# Mutational analysis of an antibody Fv against a DsrE family protein

The target was a DsrE family protein from an unclassified Allobranchiibius.

Target sequence: MRIPDDQDPSVVMHLPDQTTLAAGLLSATNMRRELGQETVIEIVVQGAAVRHLCNDSDLSSTIKKTLLHGCTVAACGNSLRAQNLDPQLLIDGINVVPSAVAYVAQRQWRGAAYVRL

Starting Fv, numbered sequentially along each chain: VH: EVQLVESGPSLVKPSQTLSLTCSVTGDSSTDNYWNWIRKFPGNKLEFMGYIVYDGYTRYKPSLKSRISITRDTSKNQYFLQLNSVTAEDTATYYCARGRLGARRRGFTFDYWGQGTSVTVSS VL: DIQMTQTTSSLSASLGDGITISCRASQDIDNNLNWYQQKPDGTVKLLIYYTSSLASGVPSRFSGSGSGTDYSLTISNLEQEDIATYFCQQGHLNTMTFGGGTKLEIK

Folding the sequences together gives this model.
């Protein structure tokens, strides 16, 4: 894994499928423990999985804990529209990016390690 | 309404440990970050670290070897310990509540204590 | 670290004037920029979060703008109570750094 000399190491975890969201959140917690607090860990969610990022989700407490532990979560804006989901319903702290795949590509161009579950 | 109040000594000798307490009233939420921030002479503000409801802490990397943040949930308090202080640790110390914003991952400090001045001197 | 620069360390203005305080980030912070007011007695309050959103109880004569690396706080119709030091702070990607502050005096 290549890390720029003057930047914190970073990981972008790409979750394109709703069946991997819970496992992805657990994996992010494990990654935080193993890689330390300085590592930027970004979780990028697209597809139908974005519907689980709302306040009424069964996963809401797990997502909130993931955020509290310094990971970031981004929802794909295109996916939210495809699912007819109002971004106002998202858990506080979840960012919206216009396109998950474009965001993931841009992060990799800046040296983020790519992890897909 | 949320209120934070810092308490602790105003003078600490070099090489000793600085210990401060933040007392919190008006908040029981589990979504908050409980921070220590300091302001140096010359108006430089520095984030030092935070603790969250389950005891997880995050520290500024340059302080990681000297800092400890802990909490007592029964008294709604959290604490700063900064070991091996020098004159460079002379600052006004604040406790502050942090939160993430709606639909944004930006980190904000929406309530601050009054601050407590600490001088490190022989 | 993302460096935050407030090039103007102090400003002097008259009651009723408008002023603008600038803040620049060393990289794009995606509008994750906040403004704080520190009164002379040491108290600190959040004024503006996410570039332009007013915090609860903040008068509408305060406003924020900007994008990318360049951000501004504007105070219109200055009042005596606005004597304070104003700090910007970025919170991008769960990092956080502060600008050096801009002290406002009313002449």
């Amino acid at each position: 894994m290549r890390i720029p000399d003057d930047q914190d190491p970073s990981v972008v975890m790409h979750l394109p499928d709703q069946t991997t969201l819970a496992a992805g959140l657990l994996s992010a917690t494990n990654m935080r423990r193993e890689l330390g607090q300085e590592t930027v860990i970004e979780i990028v969610v697209q597809g139908a999985a974005v519907r689980h990022l709302c306040n009424d989700s069964d996963l809401s407490s797990t997502i909130k804990k993931t955020l509290l532990h310094g990971c970031t979560v981004a929802a794909c804006g295109n996916s939210l529209r495809a699912q007819n989901l109002d971004p106002q319903l998202l858990i506080d702290g979840i960012n919206v990016v216009p396109s998950a795949v474009a965001y993931v590509a841009q992060r990799q161009w800046r040296g983020a390690a790519y992890v897909r579950l | 309404e949320v209120q934070l109040v810092e308490s602790g000594p105003s003078l600490v000798k070099p090489s000793q440990t600085l210990s401060l307490t933040c007392s919190v009233t008006g908040d029981s939420s589990t979504d908050n970050y409980w921070n220590w921030i300091r302001k140096f002479p010359g108006n430089k503000l520095e984030f030092m670290g935070y603790i969250v409801y389950d005891g997880y802490t995050r520290y500024k990397p340059s302080l990681k070897s000297r800092i400890s943040i802990t909490r007592d949930t029964s008294k709604n308090q959290y604490f700063l310990q900064l070991n091996s202080v020098t004159a460079e640790d002379t600052a006004t110390y604040y406790c502050a509540r942090g939160r993430l914003g709606a639909r944004r991952r930006g980190f904000t400090f929406d309530y601050w204590g009054q601050g407590t001045s600490v001088t490190v001197s022989s | 670290d993302i460096q935050m620069t407030q090039t103007t360390s102090s400003l002097s203005a008259s009651l009723g004037d408008g002023i603008t305080i600038s803040c620049r980030a060393s990289q794009d912070i995606d509008n994750n920029l906040n403004w704080y007011q520190q009164k002379p007695d040491g108290t600190v309050k959040l004024l503006i979060y996410y570039t332009s959103s007013l915090a609860s109880g903040v008068p509408s004569r305060f406003s924020g703008s900007g994008s990318g690396t360049d951000y501004s706080l504007t105070i219109s119709n200055l009042e005596q109570e606005d004597i304070a030091t104003y700090f910007c702070q970025q919170g991008h990607l769960n990092t956080m750094t502060f600008g050096g502050g801009t002290k406002l005096e009313i002449k």

All structures and binding outcomes were predicted by computation rather than measured.

## Variant 1

Phenylalanine was put in place of heavy-chain Arg58, which lay against target Gln37, and tyrosine in place of light-chain His92, which had no stable contact. The pair appeared to leave predicted affinity far lower than in the starting design. No reliable complex was modelled, and neither mutation could be singled out.

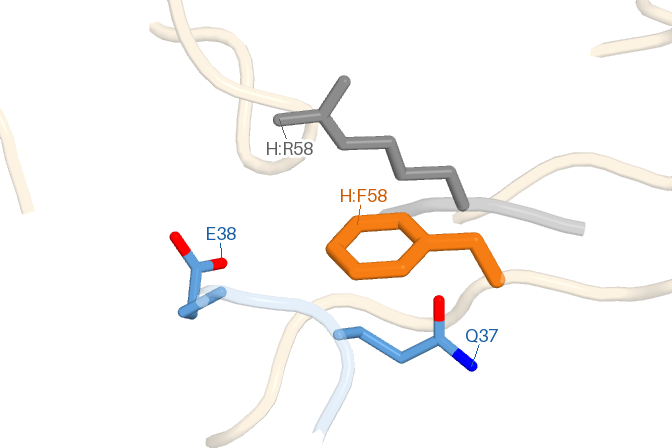
Phenylalanine (orange) in place of heavy-chain Arg58 (gray), with target Gln37 and Glu38 (blue). Only one of the repeated predictions is pictured each time, with dashes for its possible hydrogen bonds; the text counts only contacts that most of the models share.

## Variant 2

This variant carried tryptophan in place of heavy-chain Asp54 and isoleucine in place of heavy-chain Arg58. The aspartate had formed a salt bridge with target Lys65 and a hydrogen bond with His69, while the arginine touched Gln37. Compared with the current lead, the mutations produced far looser predicted binding. No dependable pose emerged, but exchanging a paired charge for a bulky ring was a plausible cause.

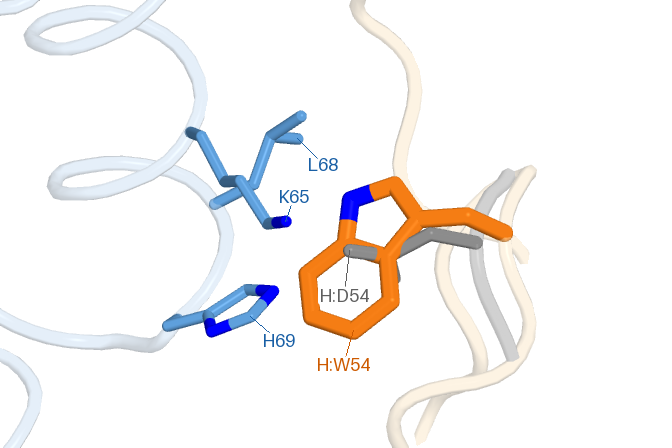
Tryptophan in place of heavy-chain Asp54, overlaid on the earlier pose with target Lys65, Leu68 and His69.

## Variant 3

Glutamine stood in place of heavy-chain Thr30, which grazed target Leu68, and serine in place of heavy-chain Tyr59, whose backbone hydrogen-bonded to target Gln37. The binder was expected to bind about as tightly as the current lead and was not retained. Both contacts persisted, the backbone bond presumably needing no particular side chain.

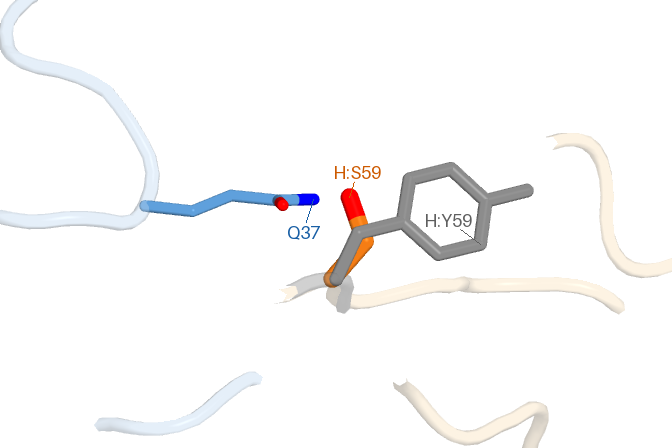
Serine in place of heavy-chain Tyr59, with target Gln37.

## Variant 4

The heavy chain received threonine in place of Tyr53, which rested on target Leu68, and glutamine in place of Asp54, the partner of target Lys65 and His69. The binder showed a large loss in predicted affinity relative to the current lead. Lost aromatic packing or lost charge may have been responsible, though no trustworthy structure was obtained.

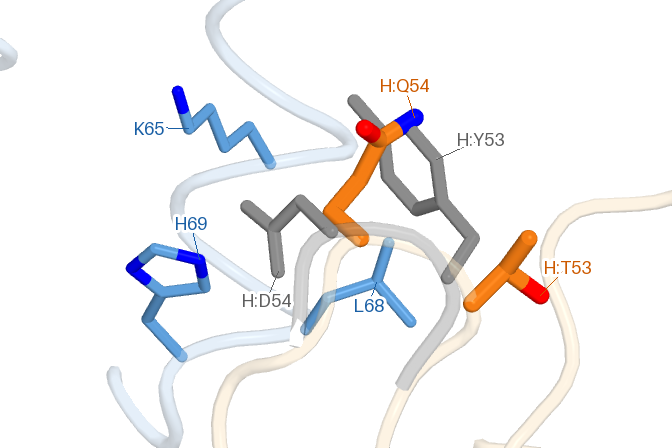
Heavy-chain Thr53 and Gln54, overlaid on the earlier pose with target Lys65, Leu68 and His69.

## Variant 5

Arginine was introduced in place of heavy-chain Tyr33, which contacted target Leu68 and hydrogen-bonded to the Leu67 backbone. Asparagine went in place of heavy-chain Arg103, which lay against target Pro87 and Gln88. Together they appeared to leave predicted affinity far higher, and this variant became the current lead.

Heavy-chain Arg33 bonded to the backbones of both target Leu67 and Leu68, and heavy-chain Phe107 gained packing against both leucines. Heavy-chain Asn103 only brushed target Asp92. Arginine's several hydrogen-bond donors may have suited the carbonyls near the end of this helix, although neither mutation was tested alone.

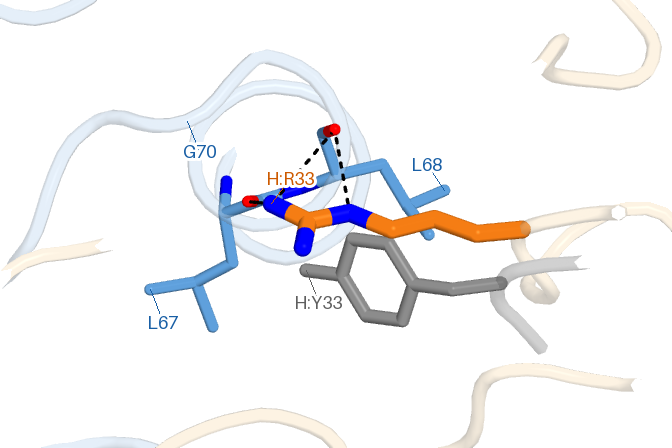
Arginine in place of heavy-chain Tyr33, with target Leu67, Leu68 and Gly70.

## Variant 6

The sole mutation was isoleucine in place of heavy-chain Gly101, in CDR-H3, which by then only skimmed target Asp92 and Gly93. Compared with the current lead, it produced tighter predicted binding and was carried forward.

Isoleucine restored a backbone-to-backbone hydrogen bond with target Gly93 seen in the starting design. Heavy-chain Arg105 gained a salt bridge to target Glu42 and packing against Thr72, while heavy-chain Arg33 and Phe107 lost their contacts with target Leu67. The branched residue probably restricted a flexible loop to a favorable shape.

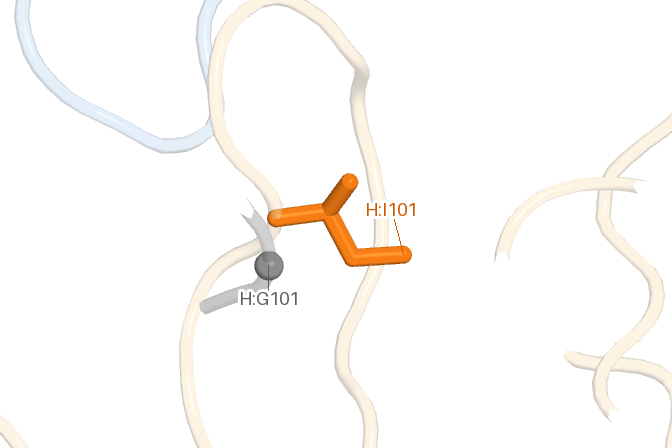
Isoleucine in place of heavy-chain Gly101, with no target residue near enough to draw.

## Variant 7

Phenylalanine was tested alone in place of heavy-chain Arg58, which now both touched target Gln37 and formed a salt bridge with Glu38. The binder was expected to bind about as tightly as the current lead, which was kept. The ring preserved the Gln37 contact without the salt bridge, suggesting that this charge was dispensable. That implicated light-chain Tyr92 in variant 1, although the backgrounds differed.

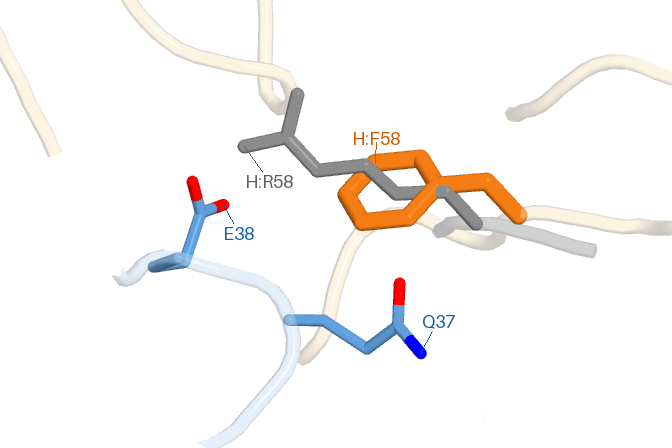
Phenylalanine in place of heavy-chain Arg58, with target Gln37 and Glu38.

## Variant 8

Arginine went in place of heavy-chain Tyr50, which hydrogen-bonded to the target Leu68 backbone. Glycine went in place of heavy-chain Tyr56, which lay against target His69 and bonded to its backbone. The binder showed a steep loss in predicted affinity relative to the current lead. Its pose was uncertain, but removing both rings may have left the helix end poorly supported.

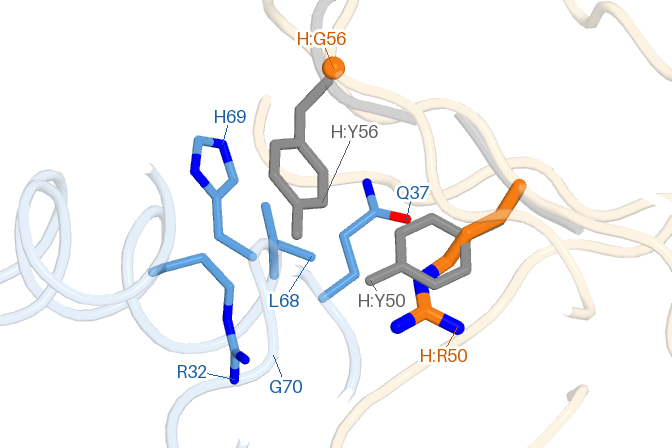
Heavy-chain Arg50 and Gly56, overlaid on the earlier pose near target Leu68, His69 and Gly70.

## Variant 9

The heavy chain took asparagine in place of Tyr50, bonded to the target Leu68 backbone, and serine in place of Arg58, the partner of target Gln37 and Glu38. These seemed to leave predicted affinity about where it was, and the current lead stood. The asparagine made no stable contact and the serine only glancing ones, so neither original side chain appeared essential.

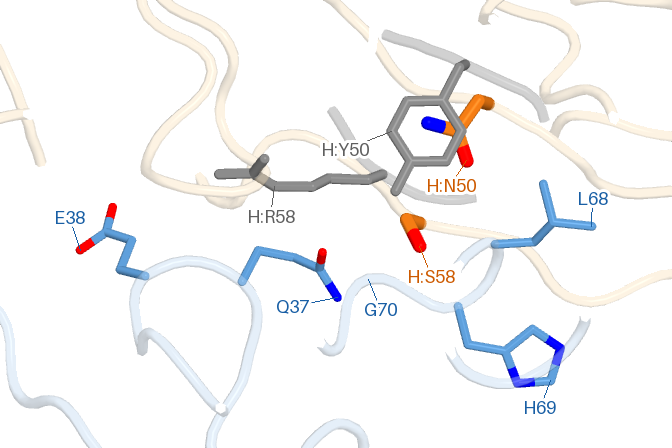
Heavy-chain Asn50 and Ser58, near target Gln37, Glu38, Leu68 and His69.

## Variant 10

Lysine was put in place of heavy-chain Arg58, which engaged target Gln37 and Glu38, and asparagine in place of heavy-chain Ile101, backbone-bonded to target Gly93. Compared with the current lead, they produced looser predicted binding. Lysine kept the packing and salt bridge, and asparagine kept the backbone bond, so the contacts did not explain the decline. The tolerance of position 58 in variants 7 and 9 pointed tentatively to the loss of isoleucine.

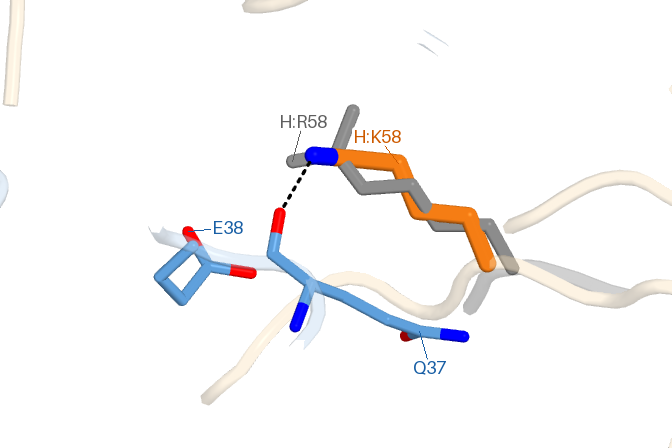
Lysine in place of heavy-chain Arg58, with target Gln37 and Glu38.

## Variant 11

Serine in place of heavy-chain Arg58, beside target Gln37 and Glu38, was combined with glycine in place of heavy-chain Asn103, then hydrogen-bonded to the target Pro87 backbone. The binder was expected to bind about as tightly as the current lead and was set aside. Serine hydrogen-bonded to target Gln37, while glycine merely grazed target Gly93, Ile94 and Asn95. The Pro87 bond thus seemed to contribute little.

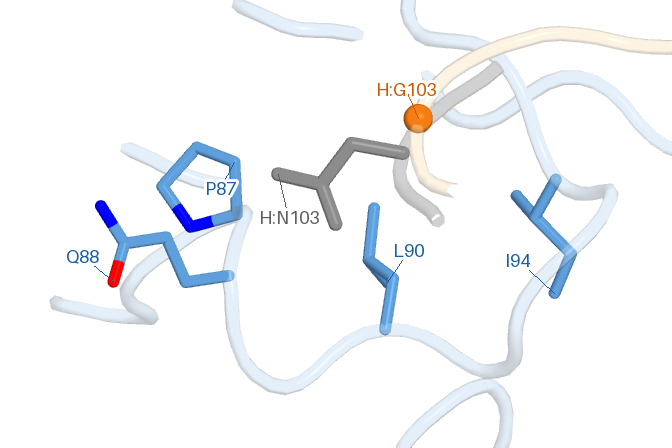
Glycine in place of heavy-chain Asn103, with target Pro87, Gln88, Leu90 and Ile94.

## Variant 12

Glycine stood in place of heavy-chain Val52, which pressed against target Leu68, and histidine in place of heavy-chain Tyr53, by then without a stable contact. The binder showed a loss in predicted affinity relative to the current lead. Both new residues scarcely reached Leu68, and the missing hydrophobic cover from valine was a likely cause.

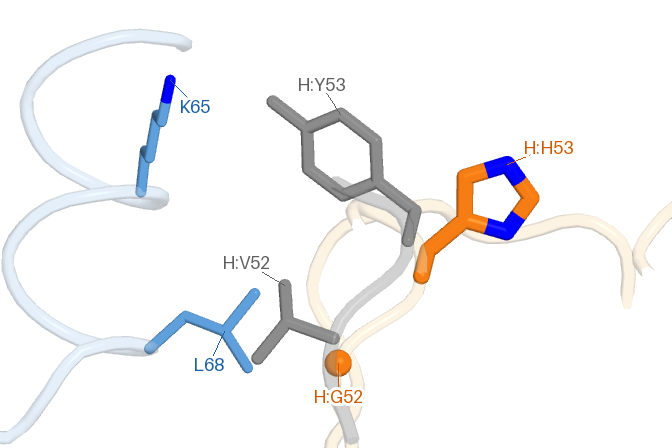
Heavy-chain Gly52 and His53, with target Lys65 and Leu68.

## Variant 13

Glutamine was introduced in place of heavy-chain Tyr59, now only marginally touching target Gln37 and Glu38. It seemed to leave predicted affinity essentially unchanged and was not adopted. Glutamine made the same faint contacts, consistent with the tolerance of serine here.

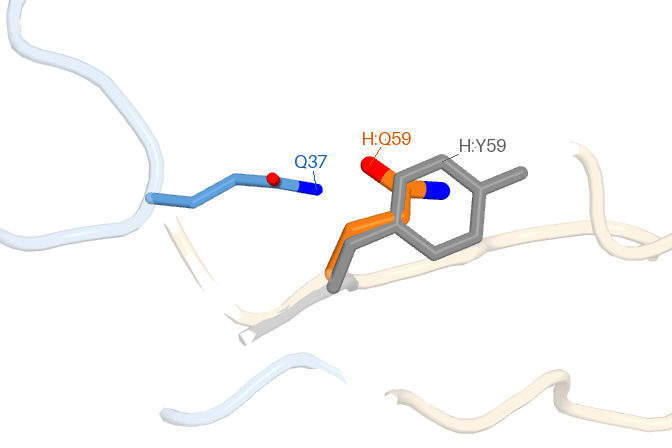
Glutamine in place of heavy-chain Tyr59, with target Gln37.

## Variant 14

Tryptophan went in place of heavy-chain Phe107, which rested on target Leu68, and serine in place of light-chain Thr95, which lacked a persistent contact. The pair produced roughly equivalent predicted binding, so the current lead remained. Tryptophan still covered Leu68, suggesting that either aromatic ring could serve.

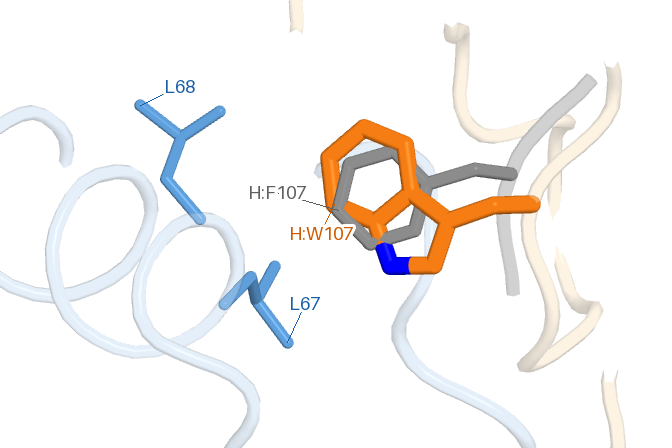
Tryptophan in place of heavy-chain Phe107, with target Leu67 and Leu68.

## Variant 15

The heavy chain received arginine in place of Tyr50, bonded to the target Leu68 backbone, and tyrosine in place of Thr57, whose backbone bonded to target Gln37. The binder was expected to bind far less tightly than the current lead, and could not be placed reliably. Asparagine had been tolerated at position 50, whereas both arginine variants fared badly, so a long, charged side chain may have fitted poorly there. The accompanying mutations could also have contributed.

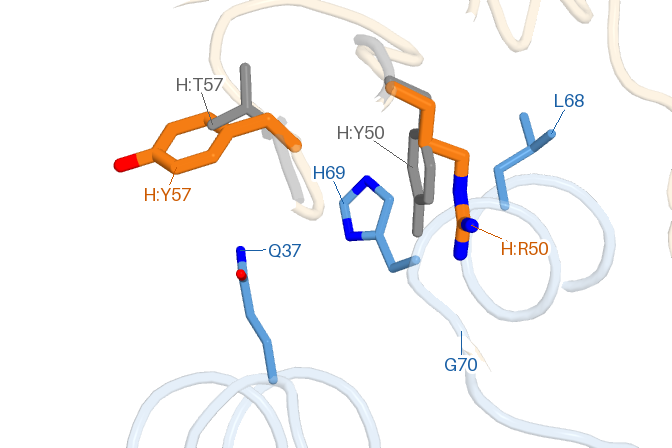
Heavy-chain Arg50 and Tyr57, overlaid on the earlier pose near target Gln37, Leu68 and His69.

## Variant 16

Tyrosine was put in place of heavy-chain Asp54 and arginine in place of heavy-chain Tyr56, both of which had hydrogen-bonded to target His69. The binder showed a large loss in predicted affinity relative to the current lead. No credible pose was obtained, but disruption around His69 would fit the earlier losses involving either position.

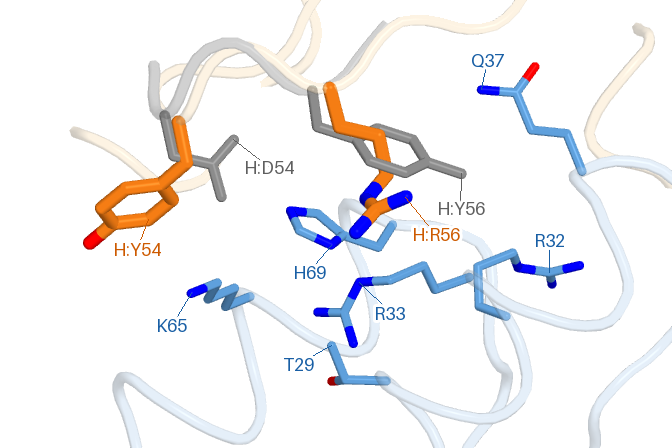
Heavy-chain Tyr54 and Arg56, overlaid on the earlier pose near target Arg32, Gln37, Lys65 and His69.

## The final design and what the predictions favored

The best design was variant 6, carrying heavy-chain Arg33, Ile101 and Asn103, and it was predicted to bind far more tightly than the starting Fv.

Final sequence: VH: EVQLVESGPSLVKPSQTLSLTCSVTGDSSTDNRWNWIRKFPGNKLEFMGYIVYDGYTRYKPSLKSRISITRDTSKNQYFLQLNSVTAEDTATYYCARGRLIANRRGFTFDYWGQGTSVTVSS VL: DIQMTQTTSSLSASLGDGITISCRASQDIDNNLNWYQQKPDGTVKLLIYYTSSLASGVPSRFSGSGSGTDYSLTISNLEQEDIATYFCQQGHLNTMTFGGGTKLEIK

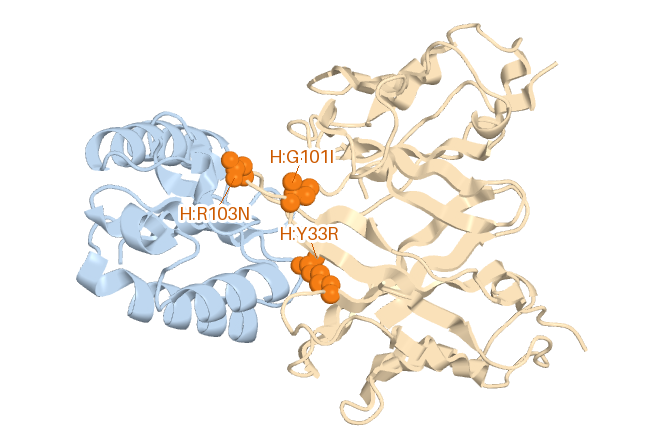
The final complex, with the target pale blue, the binder pale orange and the mutated side chains as orange spheres.

The predictions favored a binder that enclosed the helix end at target Leu68 and His69. On the heavy chain, this meant a hydrogen-bond donor such as Arg33, hydrophobic cover from Val52 and an aromatic residue at 107, and Asp54 and Tyr56 against the histidine. At a second patch, CDR-H3 paired its backbone with target Gly93 and Ile94. There, isoleucine was preferred to glycine at heavy-chain position 101, and heavy-chain Arg105 reached target Glu42.

Heavy-chain positions 58 and 59 tolerated varied side chains, and 103 accepted asparagine or glycine. The predictions disfavored variants that replaced heavy-chain Asp54 or Tyr56, or introduced heavy-chain Arg50, Gly52 or Asn101 or light-chain Tyr92, although each of these cautions rested on paired mutations.